Shaping a nanobody against a tetratricopeptide repeat protein

The target is a tetratricopeptide repeat protein, or possibly one domain of it, built from paired helices. Its site combines nonpolar and aromatic helix surfaces with the amino-terminal segment and an acidic loop.

Target sequence: MKTDPNNDIVKLCAQGMNLEGEGKNEEALKLFQQAWNLATNAKEKFIAAHYVARQQKNVSDKLKWDETALNLALEINEDDIKGTYPSLYLNIGKCYEDLNDLDKAKKHYQLALSYTGFLSNDGYGEMIKSGIENGINRVTE

Starting nanobody: QLQLVESGGGLVQAGGSMRLSCAASRNLINYVSGWHRQAPGKQRELVAKIYEDYPNYADSVKGRFTISRDNTKNTVYLQMNSLKVEDTAVYYCAAITYILRLDYWGQGTQVTVSS

This is the structural model for those sequences.
Amino acid sequence: MKTDPNNDIVKLCAQGMNLEGEGKNEEALKLFQQAWNLATNAKEKFIAAHYVARQQKNVSDKLKWDETALNLALEINEDDIKGTYPSLYLNIGKCYEDLNDLDKAKKHYQLALSYTGFLSNDGYGEMIKSGIENGINRVTE
Amino acid sequence: QLQLVESGGGLVQAGGSMRLSCAASRNLINYVSGWHRQAPGKQRELVAKIYEDYPNYADSVKGRFTISRDNTKNTVYLQMNSLKVEDTAVYYCAAITYILRLDYWGQGTQVTVSS
């Protein structure tokens, strides 16, 4: 399902994403934070939280934002939201791995794996699957 | 807003080769980008798409078409070899984001394969 490209939160996040692609990460974060501050519903907050998390340098701060994004996504009642679950759990798993909590990392990677059936059948979906499999391998055994 | 402009279409004989280009107004790093086509009277169908180094192809073009991306030029290419009359269509460049769920499309370029 397409989002409304005229929504102010979507515009800010799209602009910030373009700045990320230009390597202007500090400018991107300012726009993502602005989007978070302006968001008024769960979907807008989810989108903003996801992008704020991408720009966090401190792993504990990133984890907090990724968990916020996941909790918002879990409360959204739209059929296609589950396609976002694998990357959300993958991101949290990586954060726990970087914090050296391998039990929680493994749990979140396994949750991510359980939702891979909702991924797009494309290079993005393949990248996410590969990231999950590699994460499980790193923290297992 | 992301703008996409296709070029490189035209007339080609069956068995020939052609390269399509899609120039983007912004970088494509965070996009799944690629090509769809629509033959007369048919529905638009995926041809090829790429994210980072992960390409995917429709079965009908595997081994004949190659997608690539040059992030320094904000351009996606479709190299089409061993062209068949059945490849005749309007070819559209597309770029998609999954979290934002925004789809951007070019206006299309005609490819005509003559026998």
């Amino acid at each position: 399902m397409k989002t409304d490209p005229n929504n102010d939160i979507v515009k800010l996040c799209a602009q910030g994403m373009n700045l990320e692609g230009e390597g202007k990460n500090e400018e991107a974060l300012k726009l993502f934070q602005q989007a978070w501050n302006l968001a008024t519903n769960a979907k807008e907050k989810f989108i903003a939280a996801h992008y704020v998390a991408r720009q966090q340098k401190n792993v504990s701060d990133k984890l907090k934002w990724d968990e916020t994004a996941l909790n918002l996504a879990l409360e959204i009642n739209e059929d296609d939201i589950k396609g976002t679950y694998p990357s959300l759990y993958l991101n949290i798993g990586k954060c726990y791995e970087d914090l050296n909590d391998l039990d929680k990392a493994k749990k979140h990677y396994q949750l991510a794996l359980s939702y891979t059936g909702f991924l797009s059948n494309d290079g993005y979906g393949e990248m996410i699957k590969s990231g999950i499999e590699n994460g499980i391998n790193r923290v297992t055994e | 807003q992301l703008q996409l402009v296709e070029s490189g279409g035209g007339l080609v004989q069956a068995g020939g080769s052609m390269r399509l280009s899609c120039a983007a107004s912004r970088n494509l790093i965070n996009y799944v980008s690629g090509w769809h086509r629509q033959a007369p009277g048919k529905q638009r169908e995926l041809v090829a798409k790429i994210y980072e180094d992960y390409p995917n192809y429709a079965d009908s073009v595997k081994g004949r078409f190659t997608i690539s991306r040059d992030n320094t030029k904000n351009t996606v290419y479709l190299q089409m070899n061993s062209l068949k009359v059945e490849d005749t269509a309007v070819y559209y460049c597309a770029a998609i984001t999954y979290i934002l769920r925004l789809d951007y499309w070019g206006q299309g370029t005609q490819v005509t394969v003559s026998s």

All structures and binding changes here come from computation, not from laboratory measurement. Residues are numbered sequentially along each chain, not by an antibody scheme, and every mutation is in the binder.

The first step, K49->H/Y51->E, alters CDR2, where K49 rests on target D122 and binder Y51 lies against target G123, Y124 and M127. Predicted binding is far weaker than for the start, and no reliable pose emerges. Trading a positive charge for a negative one near an aspartate may hurt, as may losing the tyrosine ring.

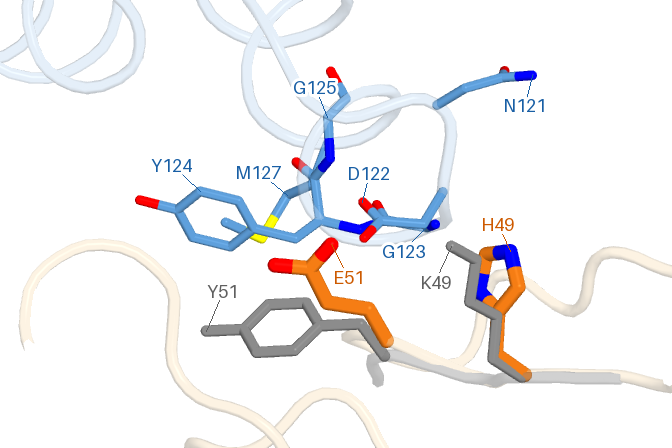
K49->H/Y51->E laid onto the earlier pose near target D122, Y124 and M127, with old side chains gray, new ones orange and target residues blue. Here and below, any dashes link polar atoms that lie close in one sampled model; the discussion ignores those that don't recur across predictions.

Y98->N replaces a CDR3 tyrosine that touches target S120 and Y124 and hydrogen bonds to target D122. Predicted affinity falls sharply. The binder cannot be placed with confidence, perhaps because a small polar amide offers too little nonpolar surface.

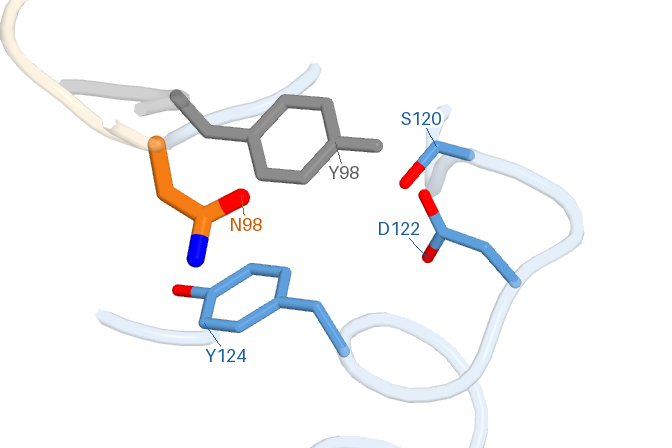
Y98->N beside target S120, D122 and Y124.

In CDR1, N27->D changes a residue that hydrogen bonds to the backbone of target N18 and touches target G21. The variant is predicted to bind far worse. Its pose is uncertain, but aspartate cannot donate that hydrogen bond and may be repelled by target E22.

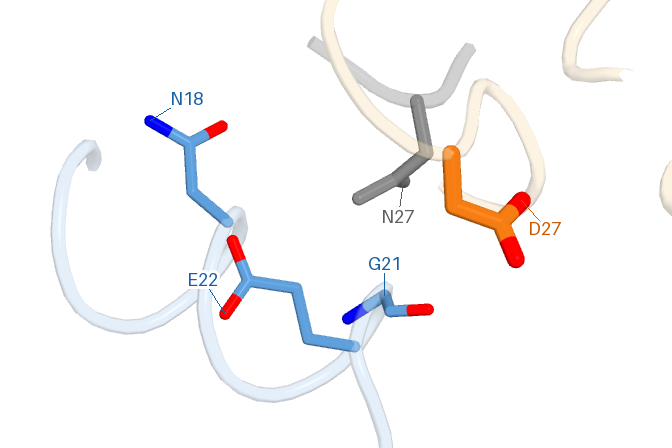
N27->D beside target N18, G21 and E22.

Next comes E52->R/I99->F. Binder E52 only grazes target M127, while I99 sits against target H50, Y51 and T84. Predicted binding is stronger, making this the best design so far. R52 remains peripheral, whereas F99 keeps the old contacts and adds target F46. The ring plausibly fills this aromatic pocket better, although neither mutation is tested alone.

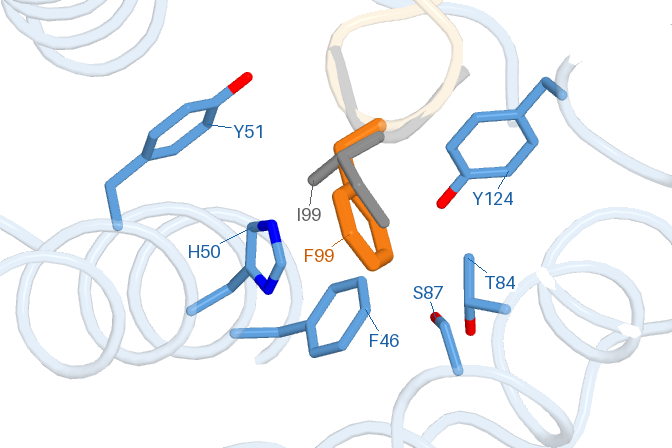
I99->F among target F46, H50, Y51 and T84.

With both carried forward, F99->N/R101->V replaces that ring and an arginine that brushes target M1, K2 and T3. The predicted effect is strongly negative, with no dependable pose. An emptied pocket is a likely cause, though the valine may contribute.

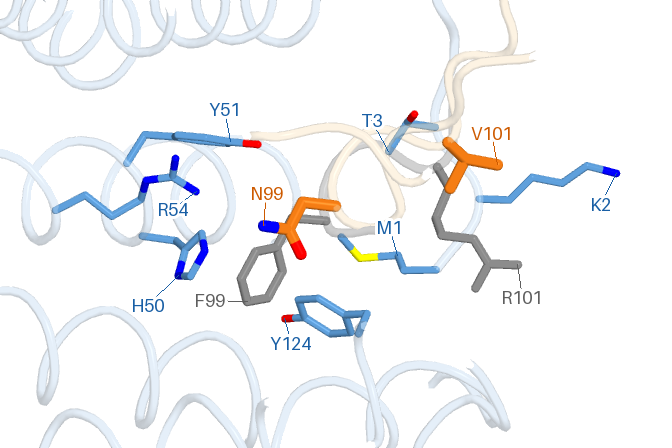
F99->N/R101->V near target M1, K2, T3, H50 and Y51.

N27->R/R101->V changes the same loosely held arginine along with the asparagine bonded to the backbone of target N18. Predicted affinity falls. R27 touches target G21 and E22 without that bond, and V101 meets target M1. Position 27 may prefer a short neutral side chain to either charge.

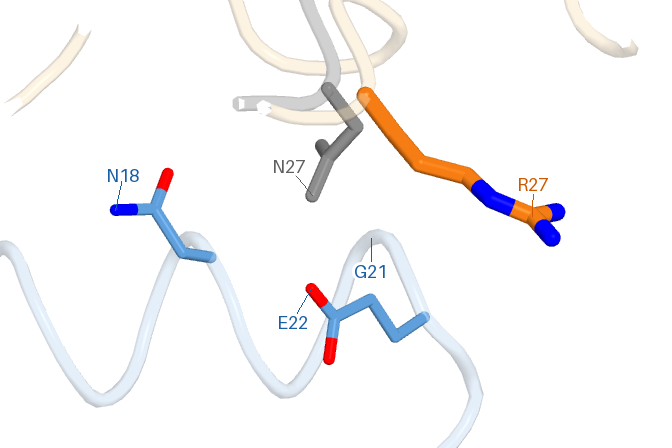
N27->R beside target N18, G21 and E22.

I29->N/Y51->R removes an isoleucine lying on target G21 and the ring covering target G123, Y124 and M127. This variant is predicted to bind much more weakly. No trustworthy pose results, but both mutations make a packing side chain more polar, which may explain the loss.

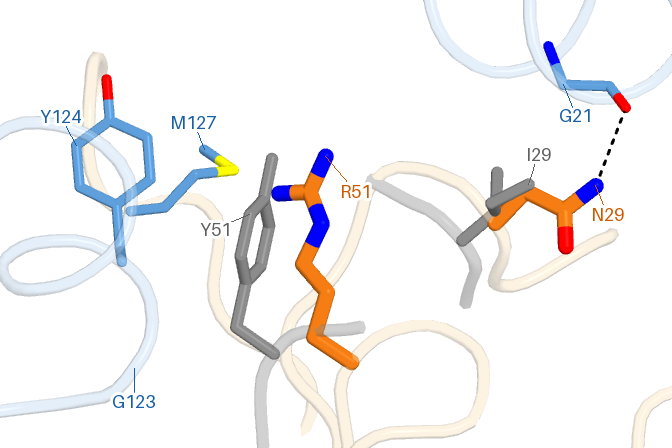
I29->N/Y51->R near target G21, G123, Y124 and M127.

Y98->P revisits the tyrosine that now hydrogen bonds to target S120 and leans on target Y124. Predicted affinity rises greatly, and proline joins the best design so far. P98 touches only target Y124, yet elsewhere binder R26 gains a salt bridge to target E22, N56 a hydrogen bond to target E126, and F99 a contact with target I47. A compact, rigid, nonpolar residue probably lets the whole binder seat better.

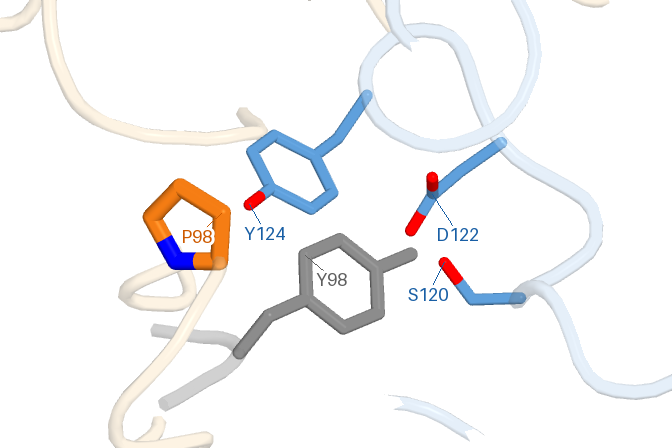
Y98->P beside target S120, D122 and Y124.

N30->K/Y31->Q alters two residues resting on target M17, with Y31 also hydrogen bonding to target N18. Predicted binding is much weaker, and the pose is unresolved. Losing the ring may uncover the methionine, and lysine may be unwelcome near target R54.

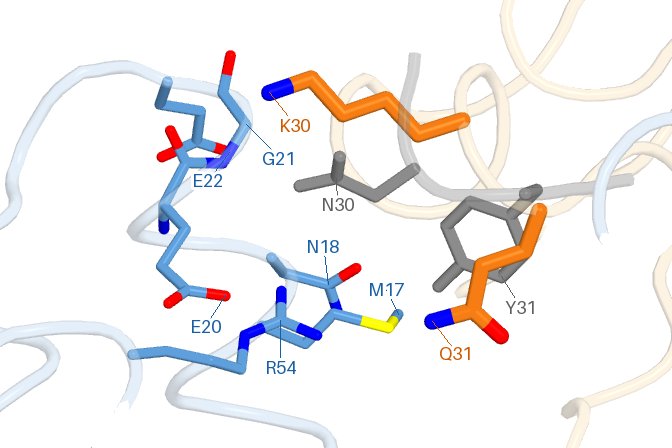
N30->K/Y31->Q laid onto the earlier pose near target M17, N18 and R54.

Y51->H/L102->I changes the ring on target G123, Y124 and M127 and the leucine on target P5 and V10. The predicted effect is negative. Both new residues keep those partners, while binder L100 loses target I47. A subtly poorer fit is possible, but the contacts do not show which mutation is responsible.

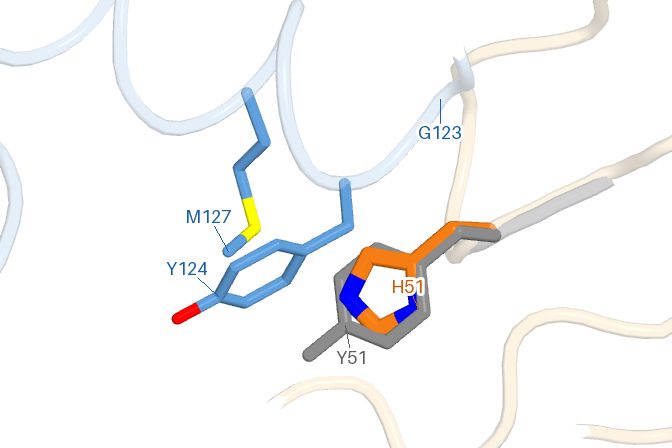
Y51->H against target G123, Y124 and M127.

In N30->R/R101->Q, the old asparagine touches target M17, and the old arginine now touches target M1 and forms a salt bridge with target D122. The pair is predicted to bind worse. Both methionine contacts survive, but the bridge goes and R30 lies near target R54, suggesting charge repulsion.

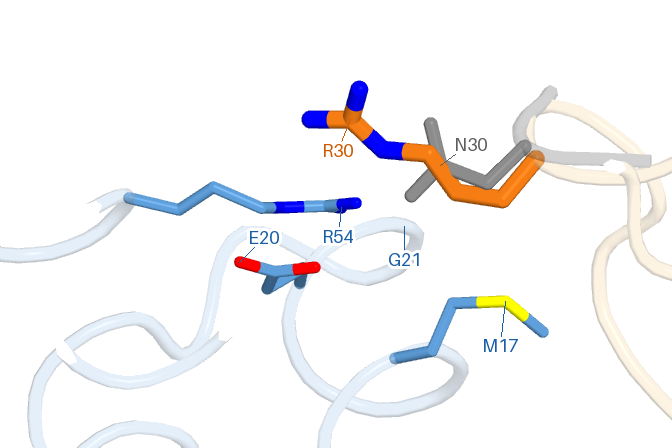
N30->R near target M17, E20, G21 and R54.

N56->Y/P98->F replaces the proline on target Y124 and an asparagine that hydrogen bonds to target E126 and the backbone of target G123. Predicted affinity falls steeply. F98 still meets target Y124, but Y56 lies on target N121 and D122 without those bonds, and binder K49 loses its hold on that loop. Added bulk at either position may pry this region apart.

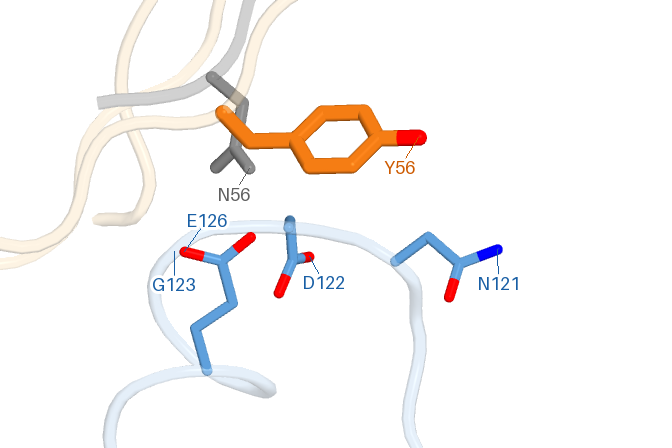
N56->Y beside target N121, D122, G123 and E126.

N30->Y/P98->I changes residues touching target M17 and Y124, respectively. Predicted binding is about the same, and neither mutation is kept. Y30 extends to target E20 and G21, while I98 stays on target Y124. Both seem tolerated, unless opposite effects cancel.

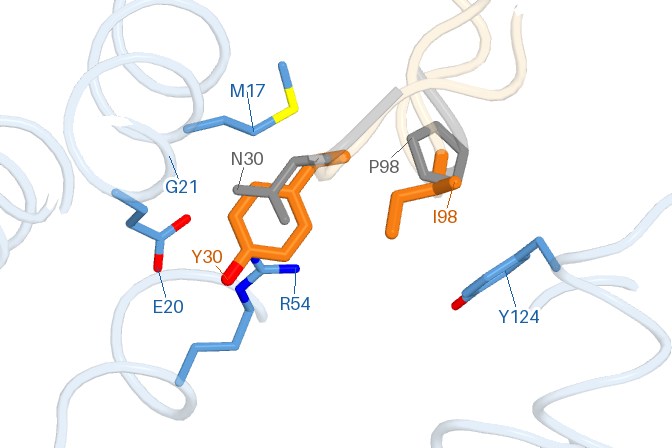
N30->Y/P98->I near target M17, E20, G21 and Y124.

T97->V/F99->Y alters a threonine on target M17 and the phenylalanine in the aromatic pocket. The variant is predicted to bind more weakly. V97 keeps its contact, but Y99 loses target M1, I47 and Y51, and binder L100 leaves target V10 and C13. The added hydroxyl may fit poorly and shift CDR3.

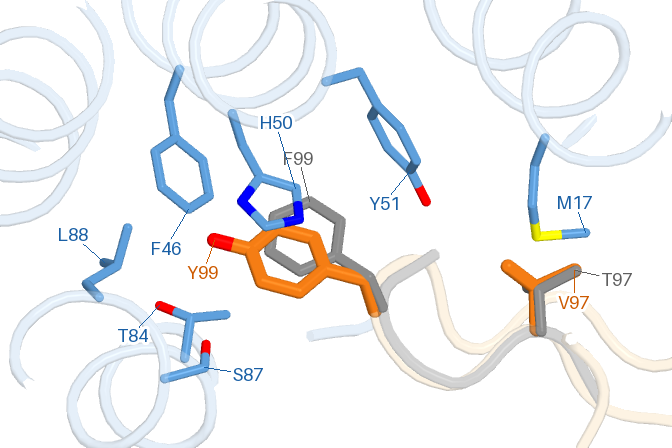
T97->V/F99->Y near target M17, F46, H50, Y51 and T84.

Y51->N changes only the binder ring that spans target G123, Y124 and M127. Predicted binding is far weaker. N51 no longer reaches target M127, and binder K49 and N56 lose their hydrogen bonds to the target backbone. The tyrosine apparently both covers the methionine and positions its neighbours.

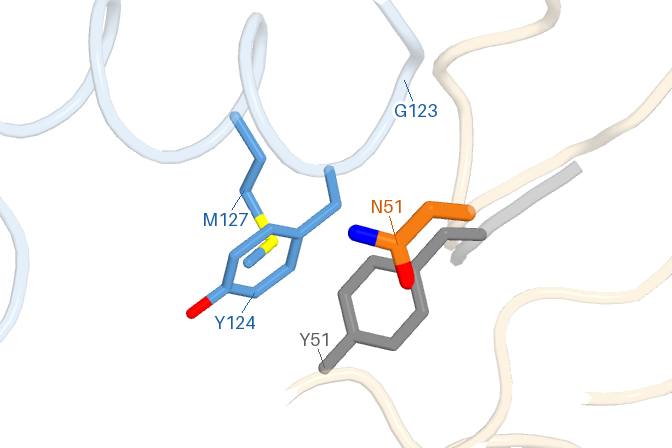
Y51->N against target G123, Y124 and M127.

T97->F/F99->K again changes the threonine on target M17 and the ring in the pocket. Predicted affinity falls. F97 adds target A14 and K99 hydrogen bonds to target H50 and S87, but most pocket packing disappears, and binder Y31 and L100 also lose contacts. The new polar bonds seem not to repay the lost nonpolar burial.

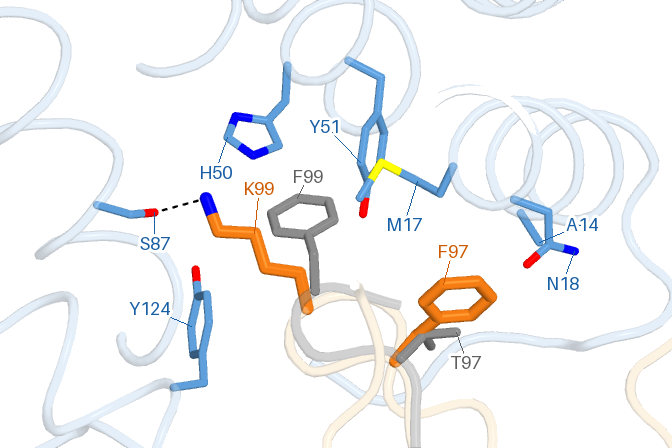
T97->F/F99->K near target A14, M17, H50 and S87.

L100->N/R101->V replaces a leucine nestled among target V10, C13, A14, I47 and Y51, plus the arginine paired with target D122. The predicted effect is strongly negative. N100 hydrogen bonds to target Y51 and the V101 backbone to target M1 and T3, but much of the leucine's packing is gone and binder F99 loses contacts too. This hydrophobic patch probably suits an amide poorly.

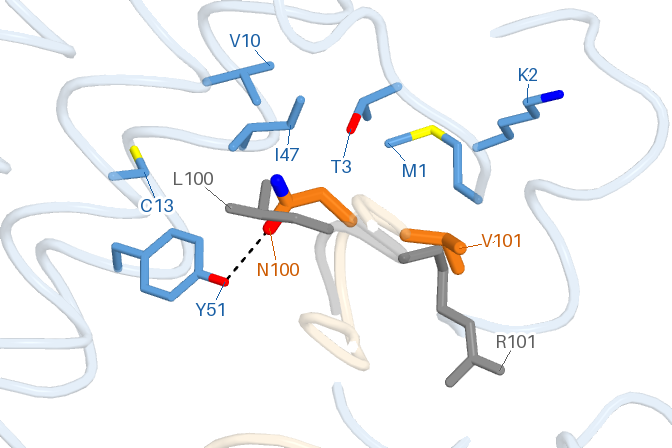
L100->N/R101->V near target M1, T3, V10, C13, I47 and Y51.

I96->R/R101->G changes an isoleucine with no lasting target contact and the arginine touching target M1 and D122. The variant is predicted to bind more tightly and becomes the best design so far. The side chains do not explain this, since R96 sits near the like charge of target K2 and G101 gives up the salt bridge. Binder L100 does gain a backbone-to-backbone hydrogen bond with target T3, perhaps through added flexibility, but neither mutation can be credited alone.

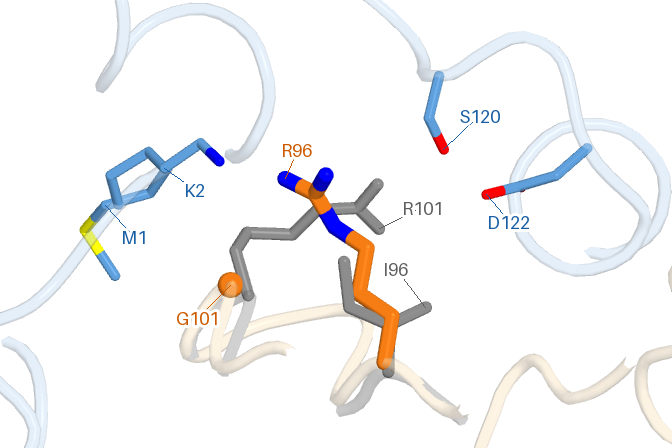
I96->R/R101->G near target M1, K2, S120 and D122.

The best design overall carries E52->R/I96->R/Y98->P/I99->F/R101->G and is predicted to bind far better than the start, with a confidently modelled interface.

Final nanobody: QLQLVESGGGLVQAGGSMRLSCAASRNLINYVSGWHRQAPGKQRELVAKIYRDYPNYADSVKGRFTISRDNTKNTVYLQMNSLKVEDTAVYYCAARTPFLGLDYWGQGTQVTVSS

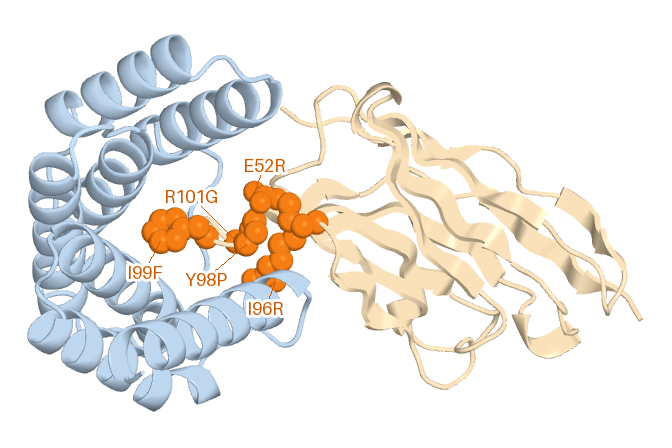
The whole final complex, with the target pale blue, the binder pale orange and side chains that differ from the start as orange spheres.

The predictions favor a nonpolar CDR3 tip, with phenylalanine at 99 in the target's aromatic pocket, leucine at 100 on the adjoining hydrophobic patch, and a compact residue at 98, where proline has the clearest support. Position 101 does not need its salt bridge. In CDR2 they favor tyrosine at 51 over target M127, with binder K49 and N56 making polar contacts around the acidic loop. In CDR1 they favor neutral asparagine at 27 and, on evidence from paired mutations only, keeping I29 and Y31.

The predictions argue against polar replacements at 99 and 100, asparagine at 98, charge at 27 or 51, and probably bulk at 56 or positive charge at 30. New hydrogen bonds are not expected to help when they cost the hydrophobic packing of CDR3.